Designing a minibinder against a spider MATH domain

Our target is a MATH domain-containing protein from Araneidae, the orb-weaver spiders, and the sequence may cover just one domain.

Here is the target: MAGTNQRQTVDRRVNTSEGHYVRWEISVRDLHLLRSWHFVKNYRTFCKTSPTSWDFKMWFPEVREDGTASLSVSLTRIDSVNVDLEASIWVDIDNLEENLIFPKQSFTKGGMAPGSEMQETVEIVPLPNMRAAIHQNVIVLVTLTISSCHSSE

And here is our starting binder, 75 residues long: SEYDELADELDGLLKSLNSKDTQEYYRSLKQRARAVKRMGGPKAERAIRALRSSISFMKRVIDHSARRRRRRNGQ

Predicted complex (target, then binder):
Amino acid sequence: MAGTNQRQTVDRRVNTSEGHYVRWEISVRDLHLLRSWHFVKNYRTFCKTSPTSWDFKMWFPEVREDGTASLSVSLTRIDSVNVDLEASIWVDIDNLEENLIFPKQSFTKGGMAPGSEMQETVEIVPLPNMRAAIHQNVIVLVTLTISSCHSSE
Amino acid sequence: SEYDELADELDGLLKSLNSKDTQEYYRSLKQRARAVKRMGGPKAERAIRALRSSISFMKRVIDHSARRRRRRNGQ
């Protein structure tokens, strides 16, 4: 049974007057196994003013032998609350020594009405001197930021 | 040392705390850092990594709040 990823997800949440934040940490056994893996999470803000719900998906359509990969993310708003929001997705991919393997990725979209989606695909290339051995564990860090749900007065 | 770097990083965040929730989270991180200082071996290494990730998250929350204030003030 080769290629089975062992995944552990750590979930941390913070709310401020400026927005709602969640961090997920996902351990992935092998960099090349990312191409057969996808990460799916539902996130509810439980905002007292504008409680919104989001479906997040992350996957890697391509991972080459030299470590070059395609990263895809999708964030879909699934609540019906009549408010437009700003959302950001941040993706960091580290080795077990906590060094970045790829440049940090961030995506931001404003004006997200009910049912809208942010979908992004980018090519990512390992940082210099970070061509990882294919057997190295990686840690994928995802941060979602949901803001504008508390109107400023 | 790794712990000293972590402690310095936490101390640097103190002046940037900008809400009740970030102050609570900072206090939680400080408590976790004290507990880690008493650990040894592989448990300490894993705890330091988890704490570093939490600090990174805190930085992102603080930075986002600062960016939103600049947008509101910077007409």

The site lies mostly on the target's strands, where Val14, Tyr21 and Trp90 sit among charged residues such as Arg12 and Arg23, with Glu18 and Glu98 in nearby loops. The binder meets it chiefly with its third helix. Every structure and binding effect here is a computed prediction, however plausible, and none has been measured. Each step mutates the best design so far, which we call the parent.

We begin with Ser65→Asp, a variant predicted to bind more avidly than its parent. In the third helix, serine merely rests against the target's Glu18. Aspartate keeps that contact and hydrogen-bonds to the target's Thr16 and Tyr21, whose hydroxyls plausibly suit a carboxylate. We carry it forward.

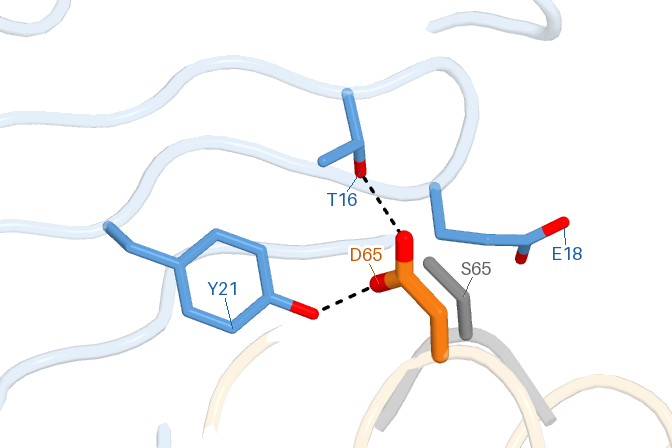
Ser65→Asp beside the target's Thr16, Glu18 and Tyr21, with the old side chain gray, the new one orange and target residues blue. Here and below, any dashes link polar atoms that lie close in one sampled model; a bond that most other predictions lack is treated as absent in the text.

Let's talk about Lys15→Val. It is predicted to hurt binding. Neither residue makes steady target contact from this spot in the binder's strand. Elsewhere, the binder's Thr22 and Met58 leave the target's Val14, and Tyr26 loses a hydrogen bond, so the effect may be indirect.

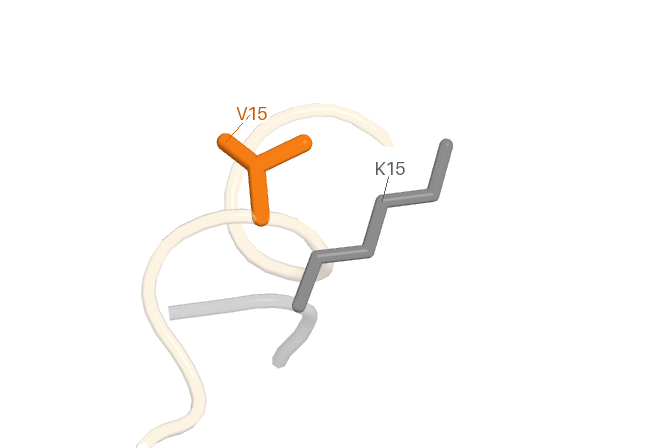
Lys15→Val, with the old binder laid onto the new pose and no target residue close enough to draw.

Next door, Ser16→Asp is predicted to reduce affinity. Again neither side chain engages the target, and the same distant contacts go. Nothing local explains the result.

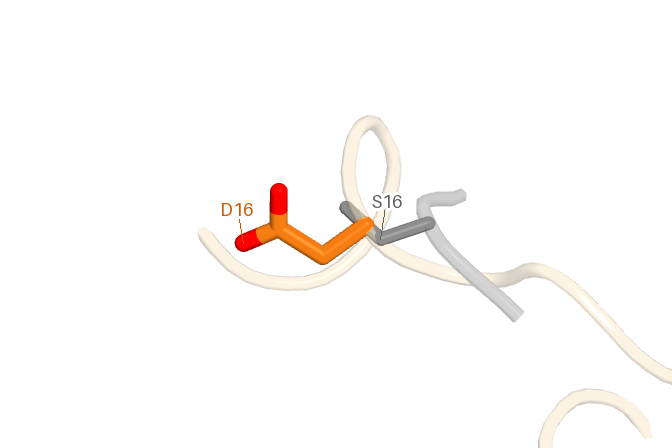
Ser16→Asp, with the old binder laid onto the new pose and no target residue near enough to show.

The variant with Arg32→Met, Asp65→Ser and Arg68→Met is expected to bind less avidly than the parent. Position 32, in the second helix, has no steady contact either way. Ser65 hydrogen-bonds to the target's Thr16 and Glu18 but misses Tyr21. Met68 leans on Glu18, giving up arginine's salt bridges to the target's Glu18 and Glu86. Undoing our first step may contribute, but we cannot apportion the loss.

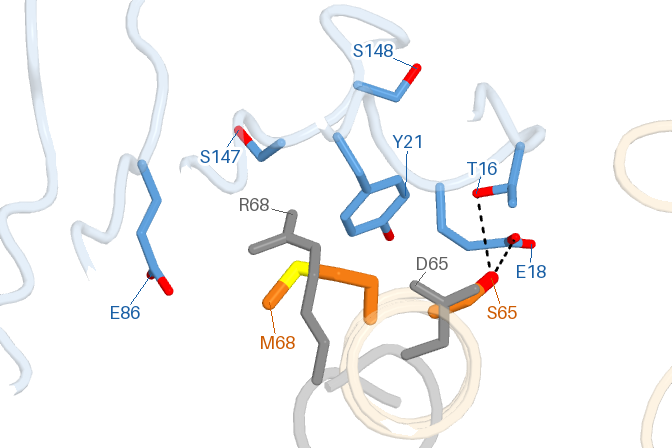
Asp65→Ser and Arg68→Met near the target's Thr16, Glu18, Tyr21 and Glu86.

Now consider Met58→Leu. It is expected to hurt binding. Methionine reaches from the third helix to the target's Val14, while leucine makes no steady contact. The longer, more flexible chain seems better able to span that gap.

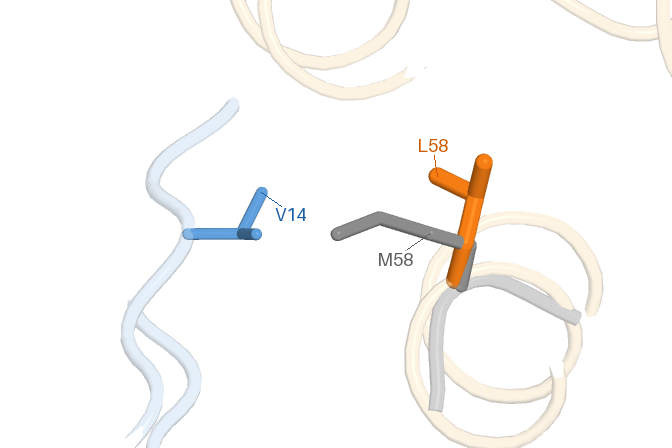
Met58→Leu beside the target's Val14.

Together, Arg52→Asn, Ser54→Glu and Phe57→Met are predicted to reduce affinity. Asn52 only grazes the target's Glu98, where arginine forms a salt bridge. Glu54 replaces a hydrogen bond to the target's Arg12 with a salt bridge. Met57 loses the phenyl ring's contacts with the target's Arg13, Tyr21 and Val22. The new charge pair apparently cannot offset the losses.

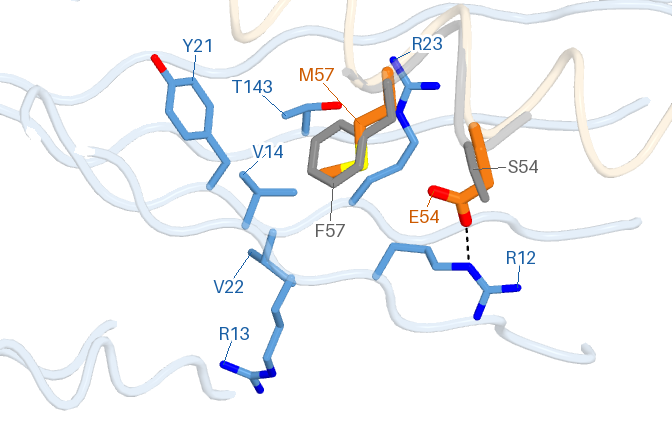
Phe57→Met and Ser54→Glu among target residues including Arg12, Val14, Tyr21 and Arg23.

The Phe57→Tyr variant is predicted to bind far less avidly than the parent. Tyrosine fills much the same spot and even hydrogen-bonds to the backbone of the target's Arg12 and Tyr21. However, it loses touch with Arg13, and the binder's Ser53 releases the target's Glu25. Perhaps fitting in a hydroxyl costs more than its bonds repay.

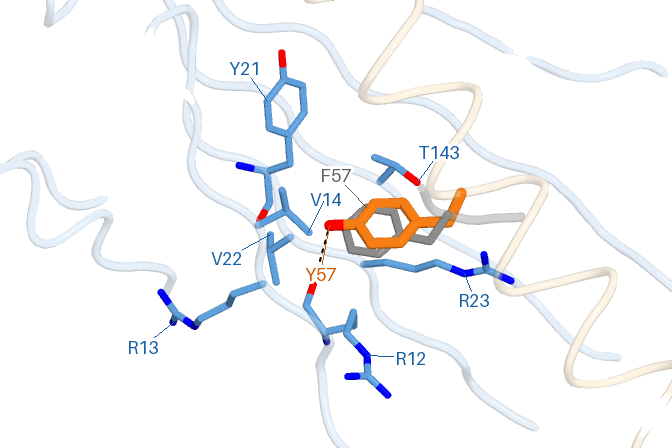
Phe57→Tyr among target residues including Arg12, Val14, Tyr21 and Arg23.

Let's turn to Arg52→Pro. It is predicted to hurt binding severely. Proline touches the target's Glu98 but cannot form arginine's salt bridge. It also lacks a backbone NH, so it may distort the binder's main contact helix.

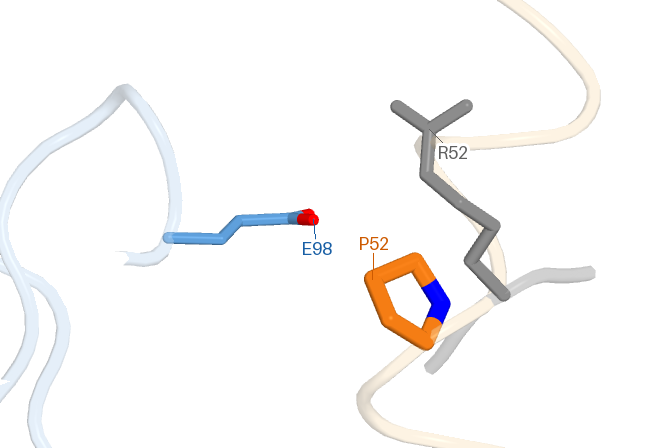
Arg52→Pro beside the target's Glu98.

Asp65→Lys is predicted to reduce affinity sharply. Lysine gains a salt bridge to the target's Glu18, but the hydrogen bonds to Thr16 and Tyr21 disappear, as does the bridge from the binder's Arg68 to Glu18. This position seems to favor a short hydrogen-bond acceptor over a complementary charge.

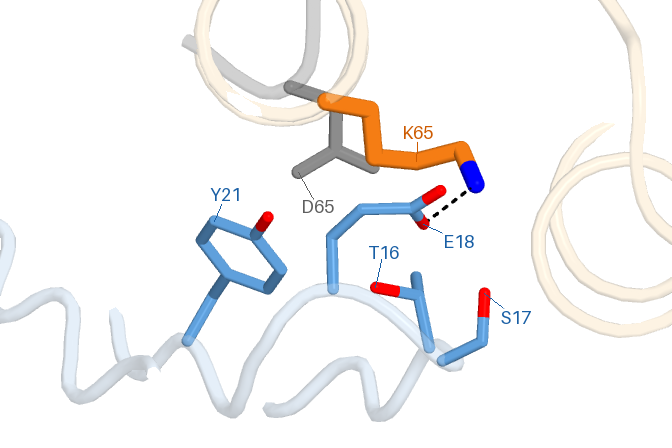
Asp65→Lys near the target's Thr16, Ser17, Glu18 and Tyr21.

The variant combining Lys15→Val, Ser16→Asp and Arg68→Met is expected to bind more avidly than the parent. Val15 now forms backbone hydrogen bonds with the target's Arg13 and Asn15, as neighboring strands do in a sheet, and valine favors that conformation. Asp16 only brushes the target's Asn15, and Met68 again trades salt bridges for contact with Glu18. The binder's Leu10 and Asp11 also engage the target's Arg12.

Each of these mutations has already appeared in a design predicted to be weaker, so the gain seems to depend on combining them, probably through the new strand pairing. All three go into the new parent.

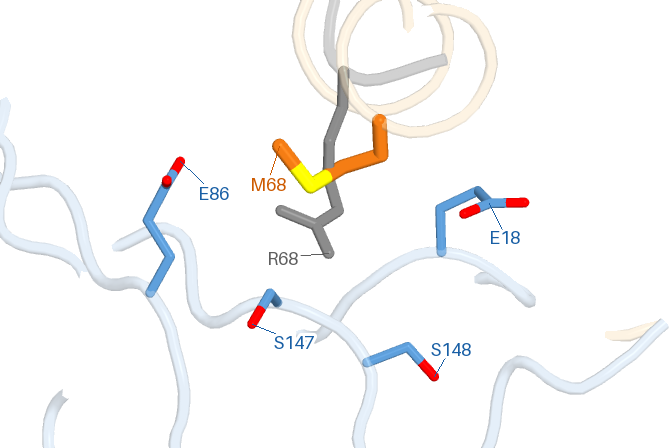
Arg68→Met near the target's Glu18, Glu86, Ser147 and Ser148.

Now take Leu17→Ala, Ser53→Lys and Arg69→Glu. Together they are expected to hurt binding. Ala17, in the loop after the strand, keeps its backbone bond to the target's Asn15 and adds one to Ser17. Lys53 forms a salt bridge with the target's Glu25 but loses serine's bond to Arg12. Glu69 gives up a salt bridge to the target's Glu18, bringing a like charge instead. The pairing around the binder's Gly12 and Leu13 also loosens, so several causes are possible.

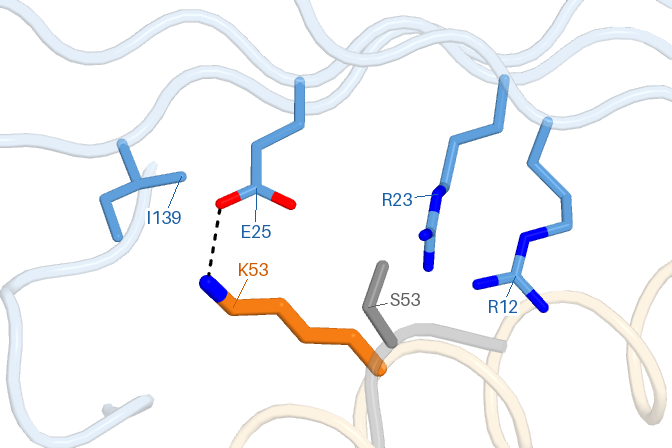
Ser53→Lys near the target's Arg12, Arg23, Glu25 and Ile139.

Val15→Pro is predicted to reduce affinity. The backbone bonds to the target's Arg13 and Asn15 vanish, along with the hold of the binder's Leu10 and Asp11 on Arg12. Proline has no NH to donate, which supports the idea that strand pairing matters.

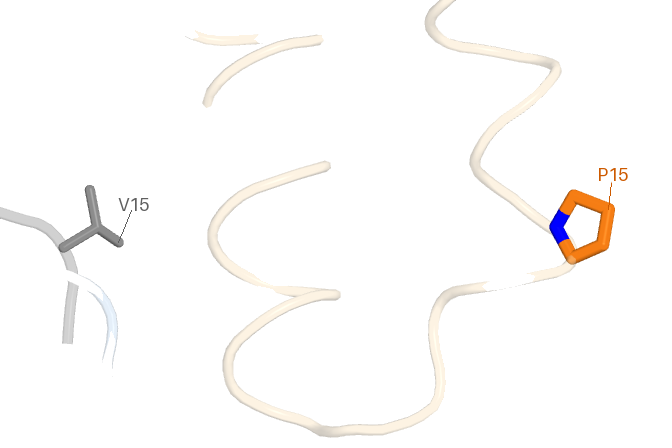
Val15→Pro, with the old binder laid onto the new pose and no target residue close enough to draw.

The Leu17→Glu, Arg49→Tyr and Ser54→Asn variant is predicted to bind less avidly than the parent. Glu17 loses the backbone bond to the target's Asn15. Where arginine hardly reaches the target, Tyr49 hydrogen-bonds to Glu25 and lies against Glu98 and Ile139. Asn54 touches the target's Arg12 without serine's hydrogen bond. The lost bonds may outweigh the tyrosine's additions.

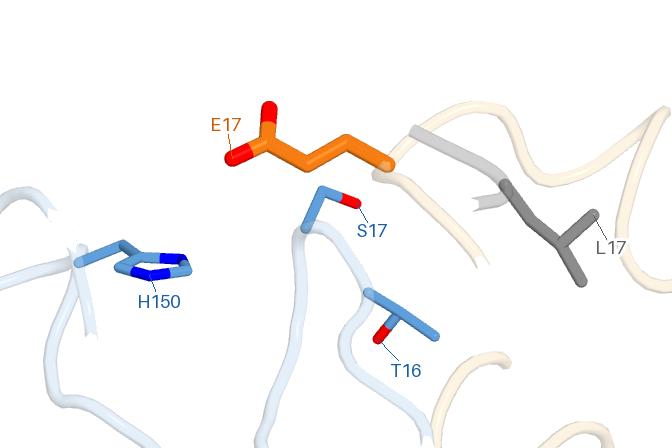
Leu17→Glu near the target's Thr16, Ser17 and His150, with the old binder laid onto the new pose.

Let's look at Leu10→Arg, Ala50→Lys and Arg60→Leu. Together they are predicted to leave binding about the same. Arg10, in the first helix, loses a backbone bond to the target's Arg12, which position 50 only skims either way. Leu60 keeps arginine's contacts with the target's Trp90 and Thr143, dropping both a salt bridge to Asp92 and the like-charge proximity to Arg23 and Lys104. These effects may cancel, and the parent stays.

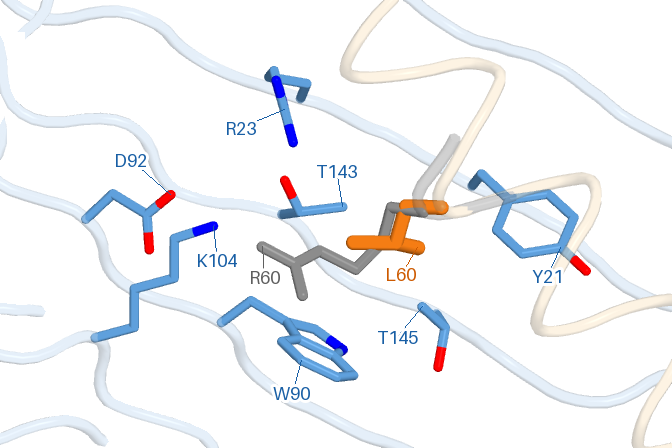
Arg60→Leu among target residues including Arg23, Trp90, Asp92 and Lys104.

Arg72→Tyr is predicted to roughly preserve affinity. The salt bridge to the target's Glu18 goes, and tyrosine finds no steady partner. That bridge, at the end of the helix, seems to contribute little. We keep the parent.

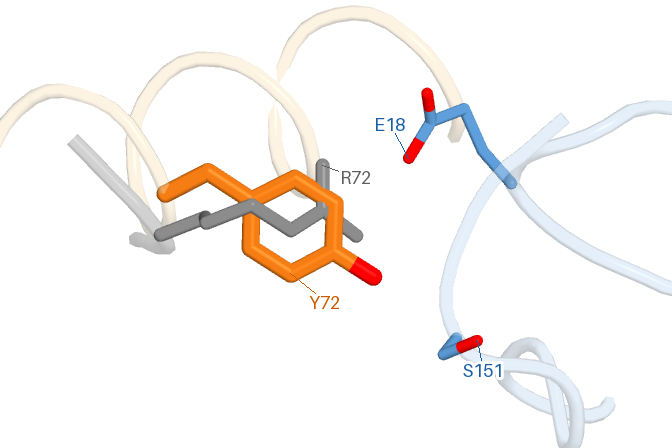
Arg72→Tyr near the target's Glu18 and Ser151.

The Leu14→Asn variant is expected to bind more avidly than the parent. In the binder's strand, leucine touches the target's Arg13 and Val14, while asparagine touches only Arg13. The binder's Val15 now meets Val14, and Leu13 meets Arg12, though Gly12 loses a backbone bond. The strand may settle more comfortably, but the contacts give no clear explanation. We keep this mutation.

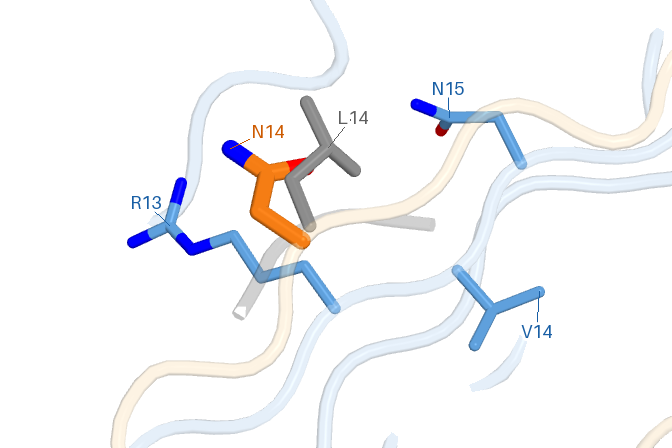
Leu14→Asn beside the target's Arg13, Val14 and Asn15.

That gives our best design, carrying Leu14→Asn, Lys15→Val, Ser16→Asp, Ser65→Asp and Arg68→Met. Its modelled interface is confident, and it is predicted to bind far better than the starting binder.

Here is its sequence: SEYDELADELDGLNVDLNSKDTQEYYRSLKQRARAVKRMGGPKAERAIRALRSSISFMKRVIDHDARMRRRRNGQ

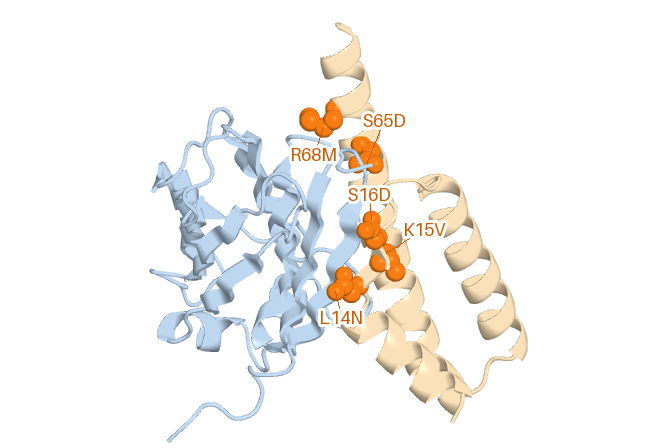
The final complex, target pale blue and binder pale orange, with side chains that differ from the start as orange spheres.

So what does this target want? The predictions favor a helix across its strands, with phenylalanine at binder position 57 against the target's Val14, Tyr21 and Arg23, methionine at 58 reaching Val14, and aspartate at 65 bonding to Thr16 and Tyr21. Less certainly, they favor arginine at 52 for the target's Glu98 and small hydroxyl side chains at 53 and 54 for Arg12. They also favor a binder strand paired with the target's Arg13 to Asn15, with asparagine at 14 and with valine at 15 accompanied by Asp16 and Met68.

They argue against proline at binder positions 15 or 52, tyrosine at 57, leucine at 58 and lysine at 65. The binder's charges at 60 and 72 look negotiable, and a new salt bridge is no guarantee of better predicted binding.